The target was a DUF1433 domain-containing protein from Paenibacillus.

Target sequence: MSNEQKEIVQKAEIASLTYFKETYGIDVEFTGHKFIPSDLSHTVSLTGYVKGNKTQEIFSMVDYDTYEVKTGSVPEDIKPLK

Starting minibinder: SEEKKEILEEIEQTIQDFENIFFWILEQASKSSKENREKAFEIAKEIEERFVEVVKEKLKKLQ

Predicted structure:
């Protein structure tokens, strides 16, 4: 993975951590990432789980031009704060 | 020609890239709540629309 891609993943993880905390009140740990081919989308996807419960899988999709979290997925039993 | 063969290989790669990411997104969405699943489907649709445009541009190079 290039240094540029490492920086993108780092920033996407920060944006995603903020999103999950503010939206669901949870802390997460990331286990992997997948870049969408750049000619199709400037998006990186992150996978992981709810901290302390590895069976509660999460994922997010982050625009790496703006670091907007396009979507963040949690198991159905985790309800948003709002 | 060699130029046309290269263009066809690019198209094949674009199709493989789209297939891989499209199904990966659908797989992740299937694990999600309805609202989050719908958002993931919307993103997959945007990628599909971009895929069509990329293929169209490469097809013009074959003409």
């Amino acid at each position: 993975m290039s240094n540029e891609q490492k920086e993108i993943v780092q920033k996407a993880e920060i944006a995603s951590l903020t999103y999950f905390k503010e939206t669901y009140g949870i802390d997460v740990e990331f286990t992997g990432h997948k870049f969408i081919p750049s000619d199709l989308s400037h998006t990186v996807s992150l996978t992981g789980y709810v901290k302390g419960n590895k069976t509660q899988e999460i994922f997010s999709m982050v625009d790496y031009d703006t670091y907007e979290v396009k979507t963040g997925s949690v198991p159905e039993d985790i309800k948003p704060l709002k | 020609s060699e130029e046309k063969k290269e263009i066809l290989e690019e198209i094949e790669q674009t199709i493989q890239d789209f297939e891989n990411i499209f199904f990966w997104i659908l797989e992740q969405a299937s694990k999600s709540s309805k609202e989050n699943r719908e958002k993931a489907f919307e993103i997959a649709k945007e990628i599909e629309e971009r895929f069509v445009e990329v293929v169209k541009e490469k097809l013009k190079k074959l003409q």

Every structure and outcome below reflects how a prediction model saw the interface, and none was measured in a lab.

Step 1 made F18Y and E46M in the starting binder, the first template. F18 had only grazed target L40, and E46 had no steady partner. Predicted affinity decreased. Y18 still just brushed target L40 and M46 found nothing to hold, so the contacts did not explain the loss.

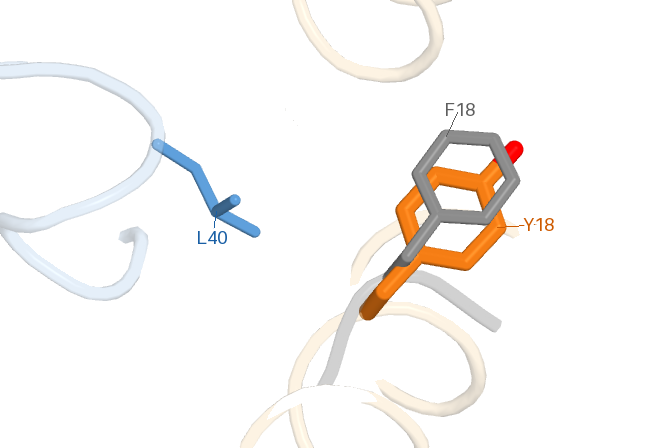
F18Y near target L40, with the old side chain in gray, the new one in orange and the target in blue. Each close-up shows one of several predicted models, with close polar atoms joined by dashes; the text follows the consensus of the predictions, so the two can differ.

Step 2 tried I43W in the binder's second helix, where isoleucine had rested against target M61, K70 and T71. The variant underperformed in silico. The model could no longer place it with confidence, which suggested that the bulky indole did not fit the space the isoleucine had occupied.

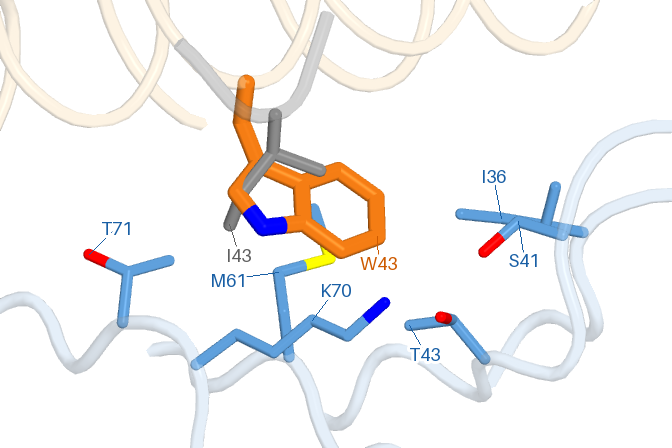
I43W with nearby target residues, including M61, K70 and T71.

Step 3 was N36E, near the start of the second helix. The asparagine had hydrogen-bonded to target Y24 and the backbone of G72, and lay against S73. Predicted affinity increased, and this variant became the template. E36 kept those partners and added hydrogen bonds to target Y19 and T71, including a backbone bond to T71. Farther along the helix, binder I47 picked up target S41. Glutamate reaches one carbon farther than asparagine, and its carboxylate is a strong acceptor, so it probably suited this cluster of hydroxyl groups better.

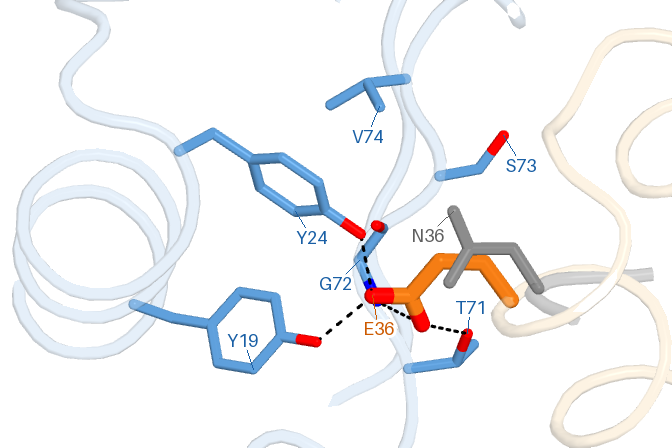
N36E among target Y19, Y24, T71, G72 and S73.

Step 4 put I43Q into the new template, replacing the isoleucine that lay on target M61, K70 and T71. Predicted binding was about the same, and I43 stayed. Q43 touched target M61 and K70 but not T71. Its slim, flexible chain could apparently supply enough packing despite the polar tip.

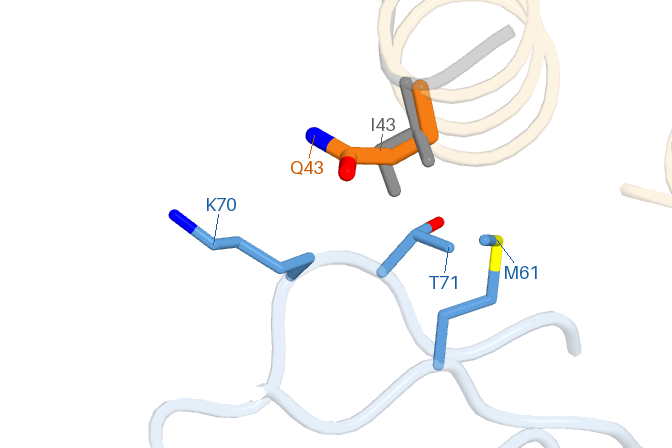
I43Q beside target M61, K70 and T71.

Step 5 combined I21V and W24D in the first helix. I21 had leaned on target K34 and I36, while W24 had covered target K34, S45 and T47. The pair was predicted to boost binding, and both mutations were carried forward. V21 kept target I36, D24 formed a salt bridge with target K34, and binder E36 lost its contact with target S73. The new charge pair may have more than repaid the lost packing, but neither mutation was tested alone.

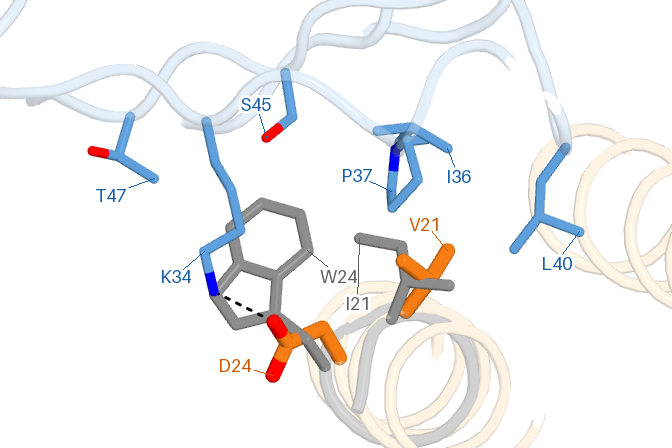
W24D and I21V with target K34, I36, P37, S45 and T47.

Step 6 made V21A, at the valine that sat against target I36. By the model, the variant was about as likely to bind as the template, which kept V21. Alanine still reached target I36, and binder D17 came close to the like-charged target D39. Side-chain bulk seemed to matter little at binder position 21.

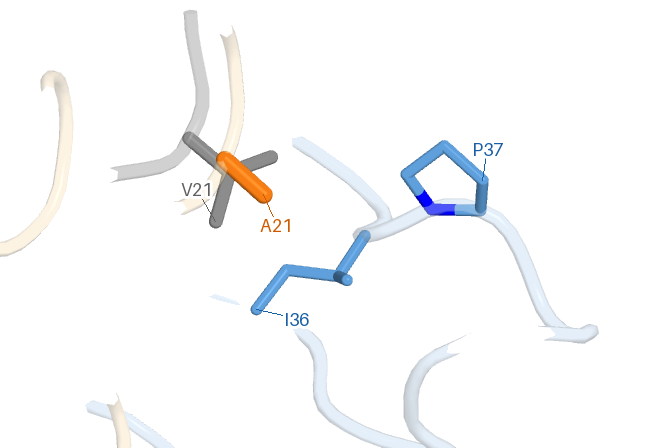
V21A next to target I36 and P37.

Step 7 paired I25V with E36Q. I25 had rested on target M61, and E36 had hydrogen-bonded to target Y19, Y24, T71 and the G72 backbone. The modelled interface deteriorated sharply. V25 still touched target M61, but Q36 lost the bond to target Y24 and the backbone bond to T71, while binder I47 came away from target L40 and S41. Glutamine has glutamate's reach but loses the charge and turns an acceptor into a donor. That was a plausible cause, though the smaller residue at position 25 could have contributed.

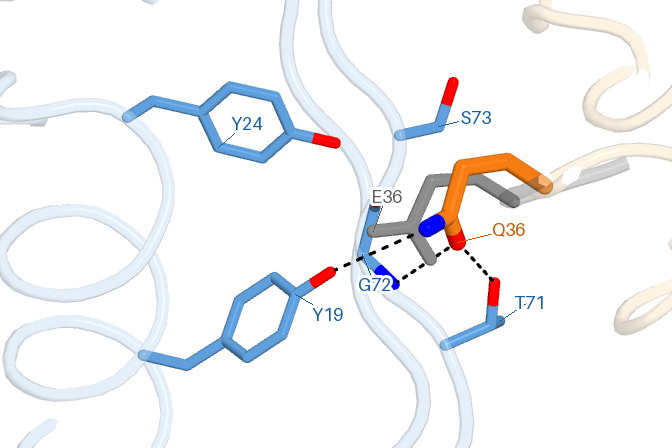
E36Q with target Y19, Y24, T71, G72 and S73.

Step 8 introduced D17L, Q28T and E36H. D17 had lain against target P37, Q28 against target F59, and E36 had held its network around the target's Y19, Y24 and T71. Predicted affinity decreased steeply. No reliable binding mode emerged, leaving no new contacts to interpret. Histidine was probably a poor substitute for the carboxylate, but the three mutations could not be separated.

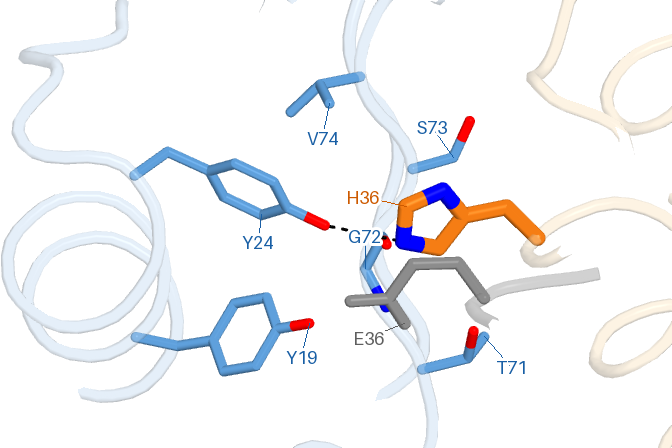
E36H and target Y19, Y24 and T71 through V74.

Step 9 tested D17I alone, at the aspartate that touched target P37. This was predicted to diminish binding. I17 met the same proline, so the contacts offered no clear reason. The position may have been exposed enough to water to prefer a polar side chain.

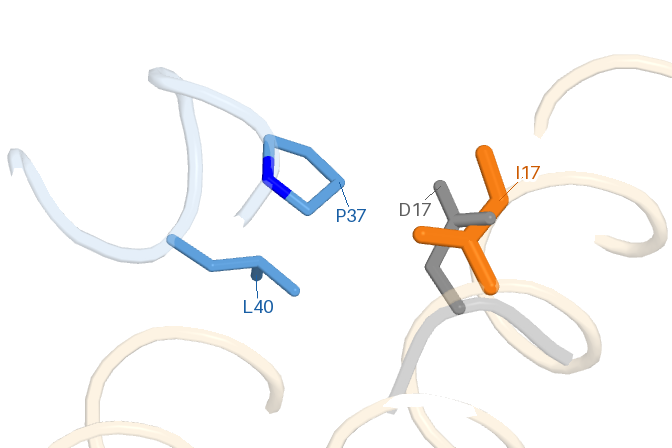
D17I beside target P37 and L40.

Step 10 brought in D24Q and A40V. D24 had formed the salt bridge to target K34, and A40 had scarcely reached target T71. By the model, this variant was less likely to bind. Q24 exchanged the salt bridge for a hydrogen bond to target S45. V40 settled against target T71, but binder E36 lost its bond to target Y24 and its backbone bond to T71. Either the missing charge pair or the disturbed network could have outweighed the added packing.

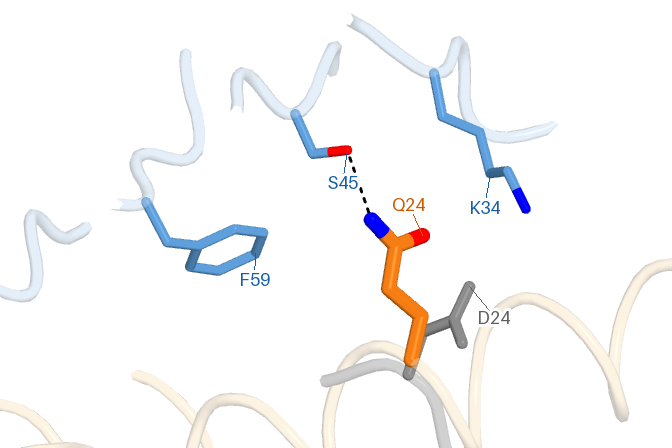
D24Q with target K34, S45 and F59.

Step 11 made E36N, I43Q and E46D. E36 had bonded to the target's Y19, Y24, T71 and G72, I43 had covered target M61, K70 and T71, and E46 had no lasting contact. The variant underperformed badly in silico. N36 retained only its bonds to target Y24 and the G72 backbone, Q43 let go of target T71, and D46 stayed unengaged. Binder I47 also lost target S41. Since I43Q had been neutral alone, reversing step 3 was the likeliest cause, perhaps aggravated by both positions releasing T71 together.

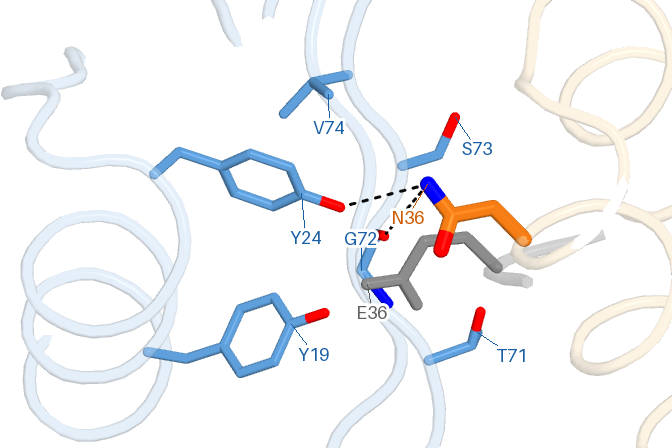
E36N among target Y19, Y24, T71 and G72.

Step 12 tried D17N, again at the residue lying on target P37. Predicted affinity hardly moved, and the template kept D17. N17 made the same contact. Read alongside D17I, this suggested that a small polar residue suited the site and that its charge mattered little.

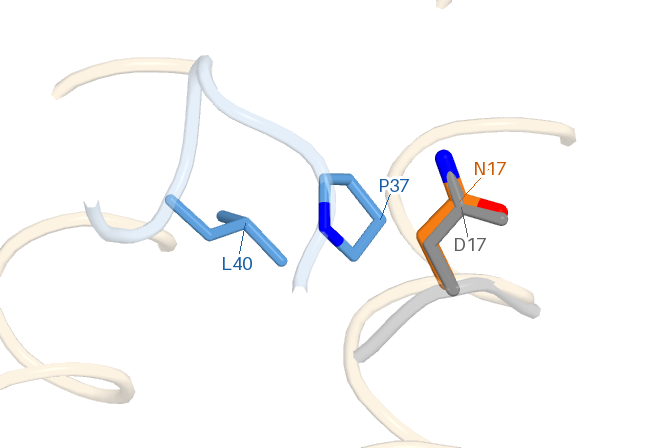
D17N near target P37 and L40.

Step 13 combined E46D and F51K in the second helix. E46 had no regular partner, and F51 had only skimmed target L40. The modelled interface neither improved nor deteriorated appreciably, so neither mutation was kept. D46 remained free, K51 skimmed the same leucine, and binder D17 moved near target D39. Both mutated positions were probably too peripheral in this template to matter much.

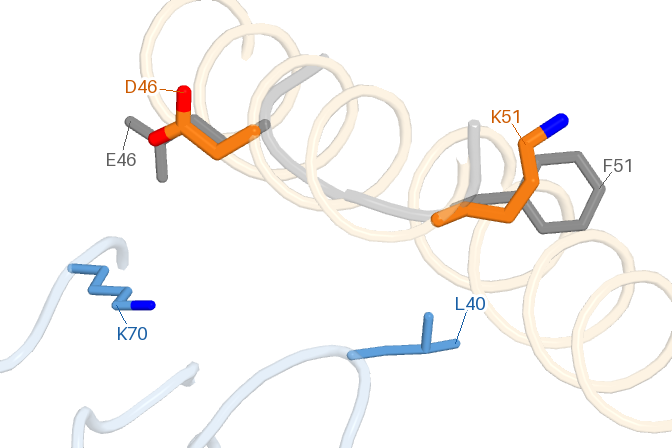
F51K and E46D with target L40 and K70.

Step 14 made F18M, K31R and S32N. F18 had brushed target L40, K31 had formed a salt bridge with target E57, and S32, in the binder's loop, had hydrogen-bonded to target S73. Predicted affinity decreased. Each replacement preserved the old interaction, and N32 added some packing against target S73. Target L40 gained binder F51 as a neighbor and lost binder I47. Such similar contacts gave no clear explanation.

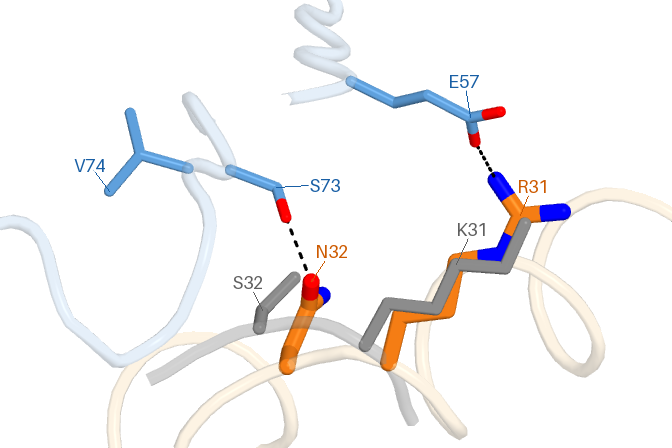
K31R and S32N beside target E57, S73 and V74.

Step 15 paired E36N with I43V. E36 had been bonded to target Y19, Y24, T71 and G72, and I43 had sat on target M61, K70 and T71. The combination was predicted to diminish binding. N36 lost target Y19 and T71 while regaining S73, V43 lost target T71, and binder I47 slipped off target L40. As in step 11, the shorter, neutral residue at position 36 seemed unable to maintain the network, although the valine's share was unknown.

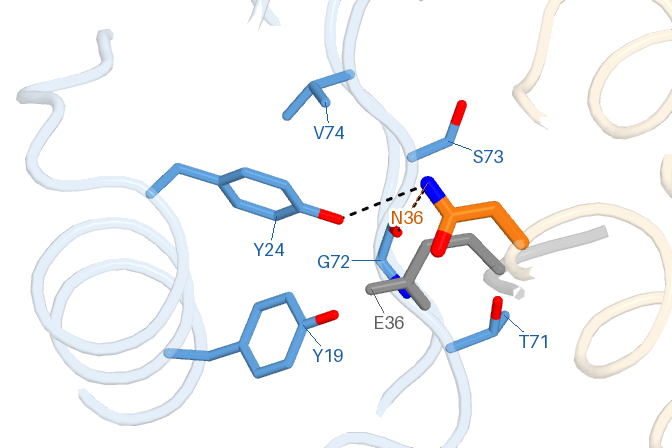
E36N with target Y19, Y24 and T71 through V74.

Step 16 introduced S32D and E46M. S32 had hydrogen-bonded to target S73, whereas E46 had no stable contact. The model made this variant far less likely to bind. D32 kept the bond and also pressed against target S73, and M46 found no partner. However, binder E36 lost its bond to target Y24 and its backbone bond to T71. A second carboxylate nearby might have unsettled the glutamate, but E46M had also been present in the loss at step 1 and could not be excluded.

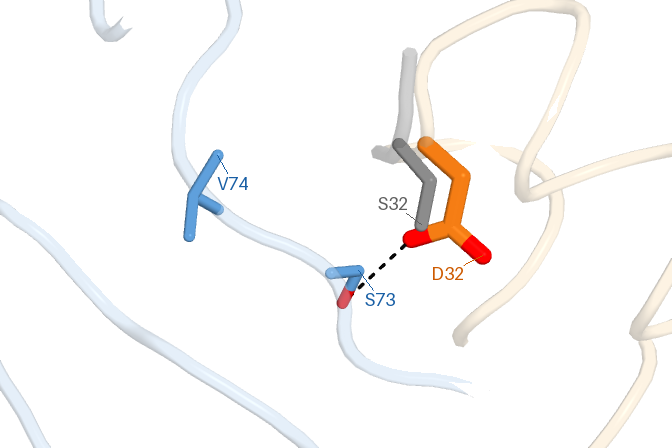
S32D next to target S73 and V74.

Step 17 made S32N, E36Y and I47Q. S32 had bonded to target S73, E36 to the target's tyrosine pair, T71 and G72, and I47 had rested against target L40 and S41. The modelled interface deteriorated greatly. The binder's placement became too uncertain to assign contacts. A large ring in the glutamate's site and a polar group in the isoleucine's were both plausible causes.

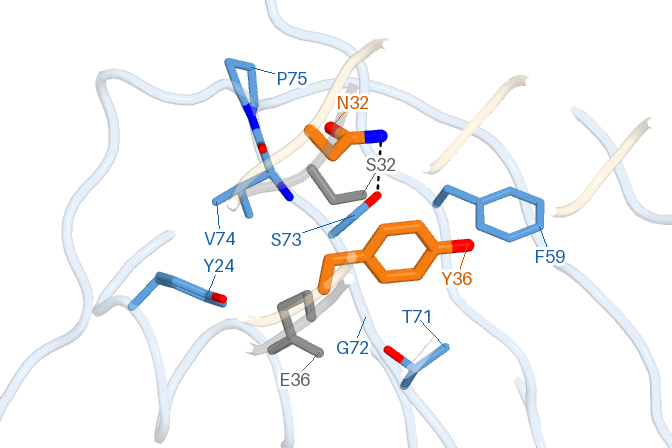
E36Y and S32N with target Y24, F59 and T71 through P75.

Step 18 combined F23A, D24F and A40L. F23 had no consistent target contact, D24 had paired with target K34, and A40 had only grazed target T71. The variant outperformed the template in silico and replaced it. F24 spread across target K34, S45 and F59, the binder's new L40 lay against target T71, and A23 stayed out of contact. Binder F51 also settled onto target L40. Meanwhile, binder K31 lost its salt bridge to target E57, E36 lost its backbone bond to target T71, and D17 approached target D39. The added nonpolar packing probably outweighed those costs, though no single mutation could be credited.

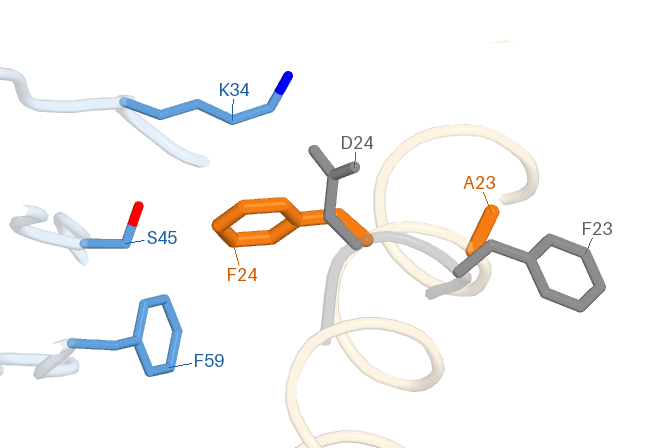
D24F and F23A with target K34, S45 and F59.

Step 19 tried I47R, at the isoleucine that touched target S41 in this template. Predicted affinity decreased by a wide margin. The model found no trustworthy arrangement for the complex. A long, charged side chain was probably hard to accommodate where a compact hydrophobic one had met the target's loop.

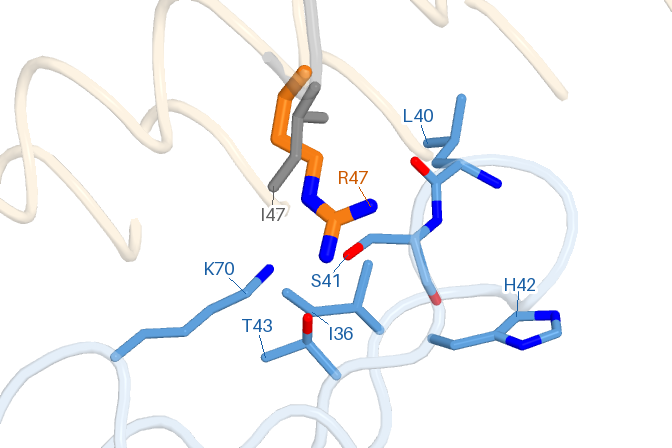
I47R laid onto the template's pose, with target I36, L40, S41, H42, T43 and K70.

The best design overall came from step 18. It carried I21V, F23A, W24F, N36E and A40L relative to the starting binder, which it far outperformed in silico, and its interface was predicted with confidence.

Final sequence: SEEKKEILEEIEQTIQDFENVFAFILEQASKSSKEEREKLFEIAKEIEERFVEVVKEKLKKLQ

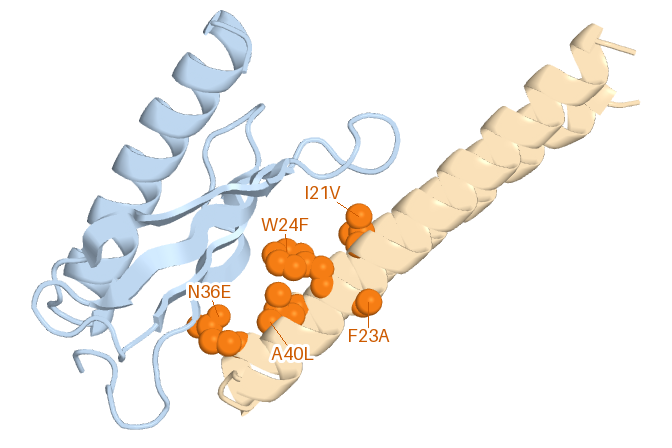
The whole final complex, with the target in pale blue, the binder in pale orange and the side chains that differ from the start as orange spheres.

Against this target, the predictions most clearly favored glutamate at binder position 36. It hydrogen-bonded to target Y24 and T71 in the final design, and to Y19 and G72 as well in earlier templates. N36E was the only mutation to increase predicted affinity on its own, and every variant that replaced the glutamate underperformed, although each carried other mutations too.

Along the rest of the second helix, the predictions favored medium-sized aliphatic residues: L40 on target T71, I43 on target M61, K70 and T71, and I47 on target S41. Glutamine was also tolerated at position 43. Binder K39 leaned on target T71, R50 bonded to the backbone of target D39, and R50 and F51 both met target L40, though K39 and R50 were never varied.

On the first helix, the model preferred a small polar residue at 17, against target P37, and accepted valine or alanine at 21, against target I36. Position 24 did well as an aspartate paired with target K34 or, in the best design, as a phenylalanine spanning target K34, S45 and F59, each time alongside other mutations. Binder I25 and Q28 completed that face against target M61 and F59.

The predictions argued directly against tryptophan at binder position 43, arginine at 47 and isoleucine at 17. With less certainty, because the mutations came in combinations, they also disfavored aspartate at 32, methionine at 46 and any tested substitute for the glutamate at 36.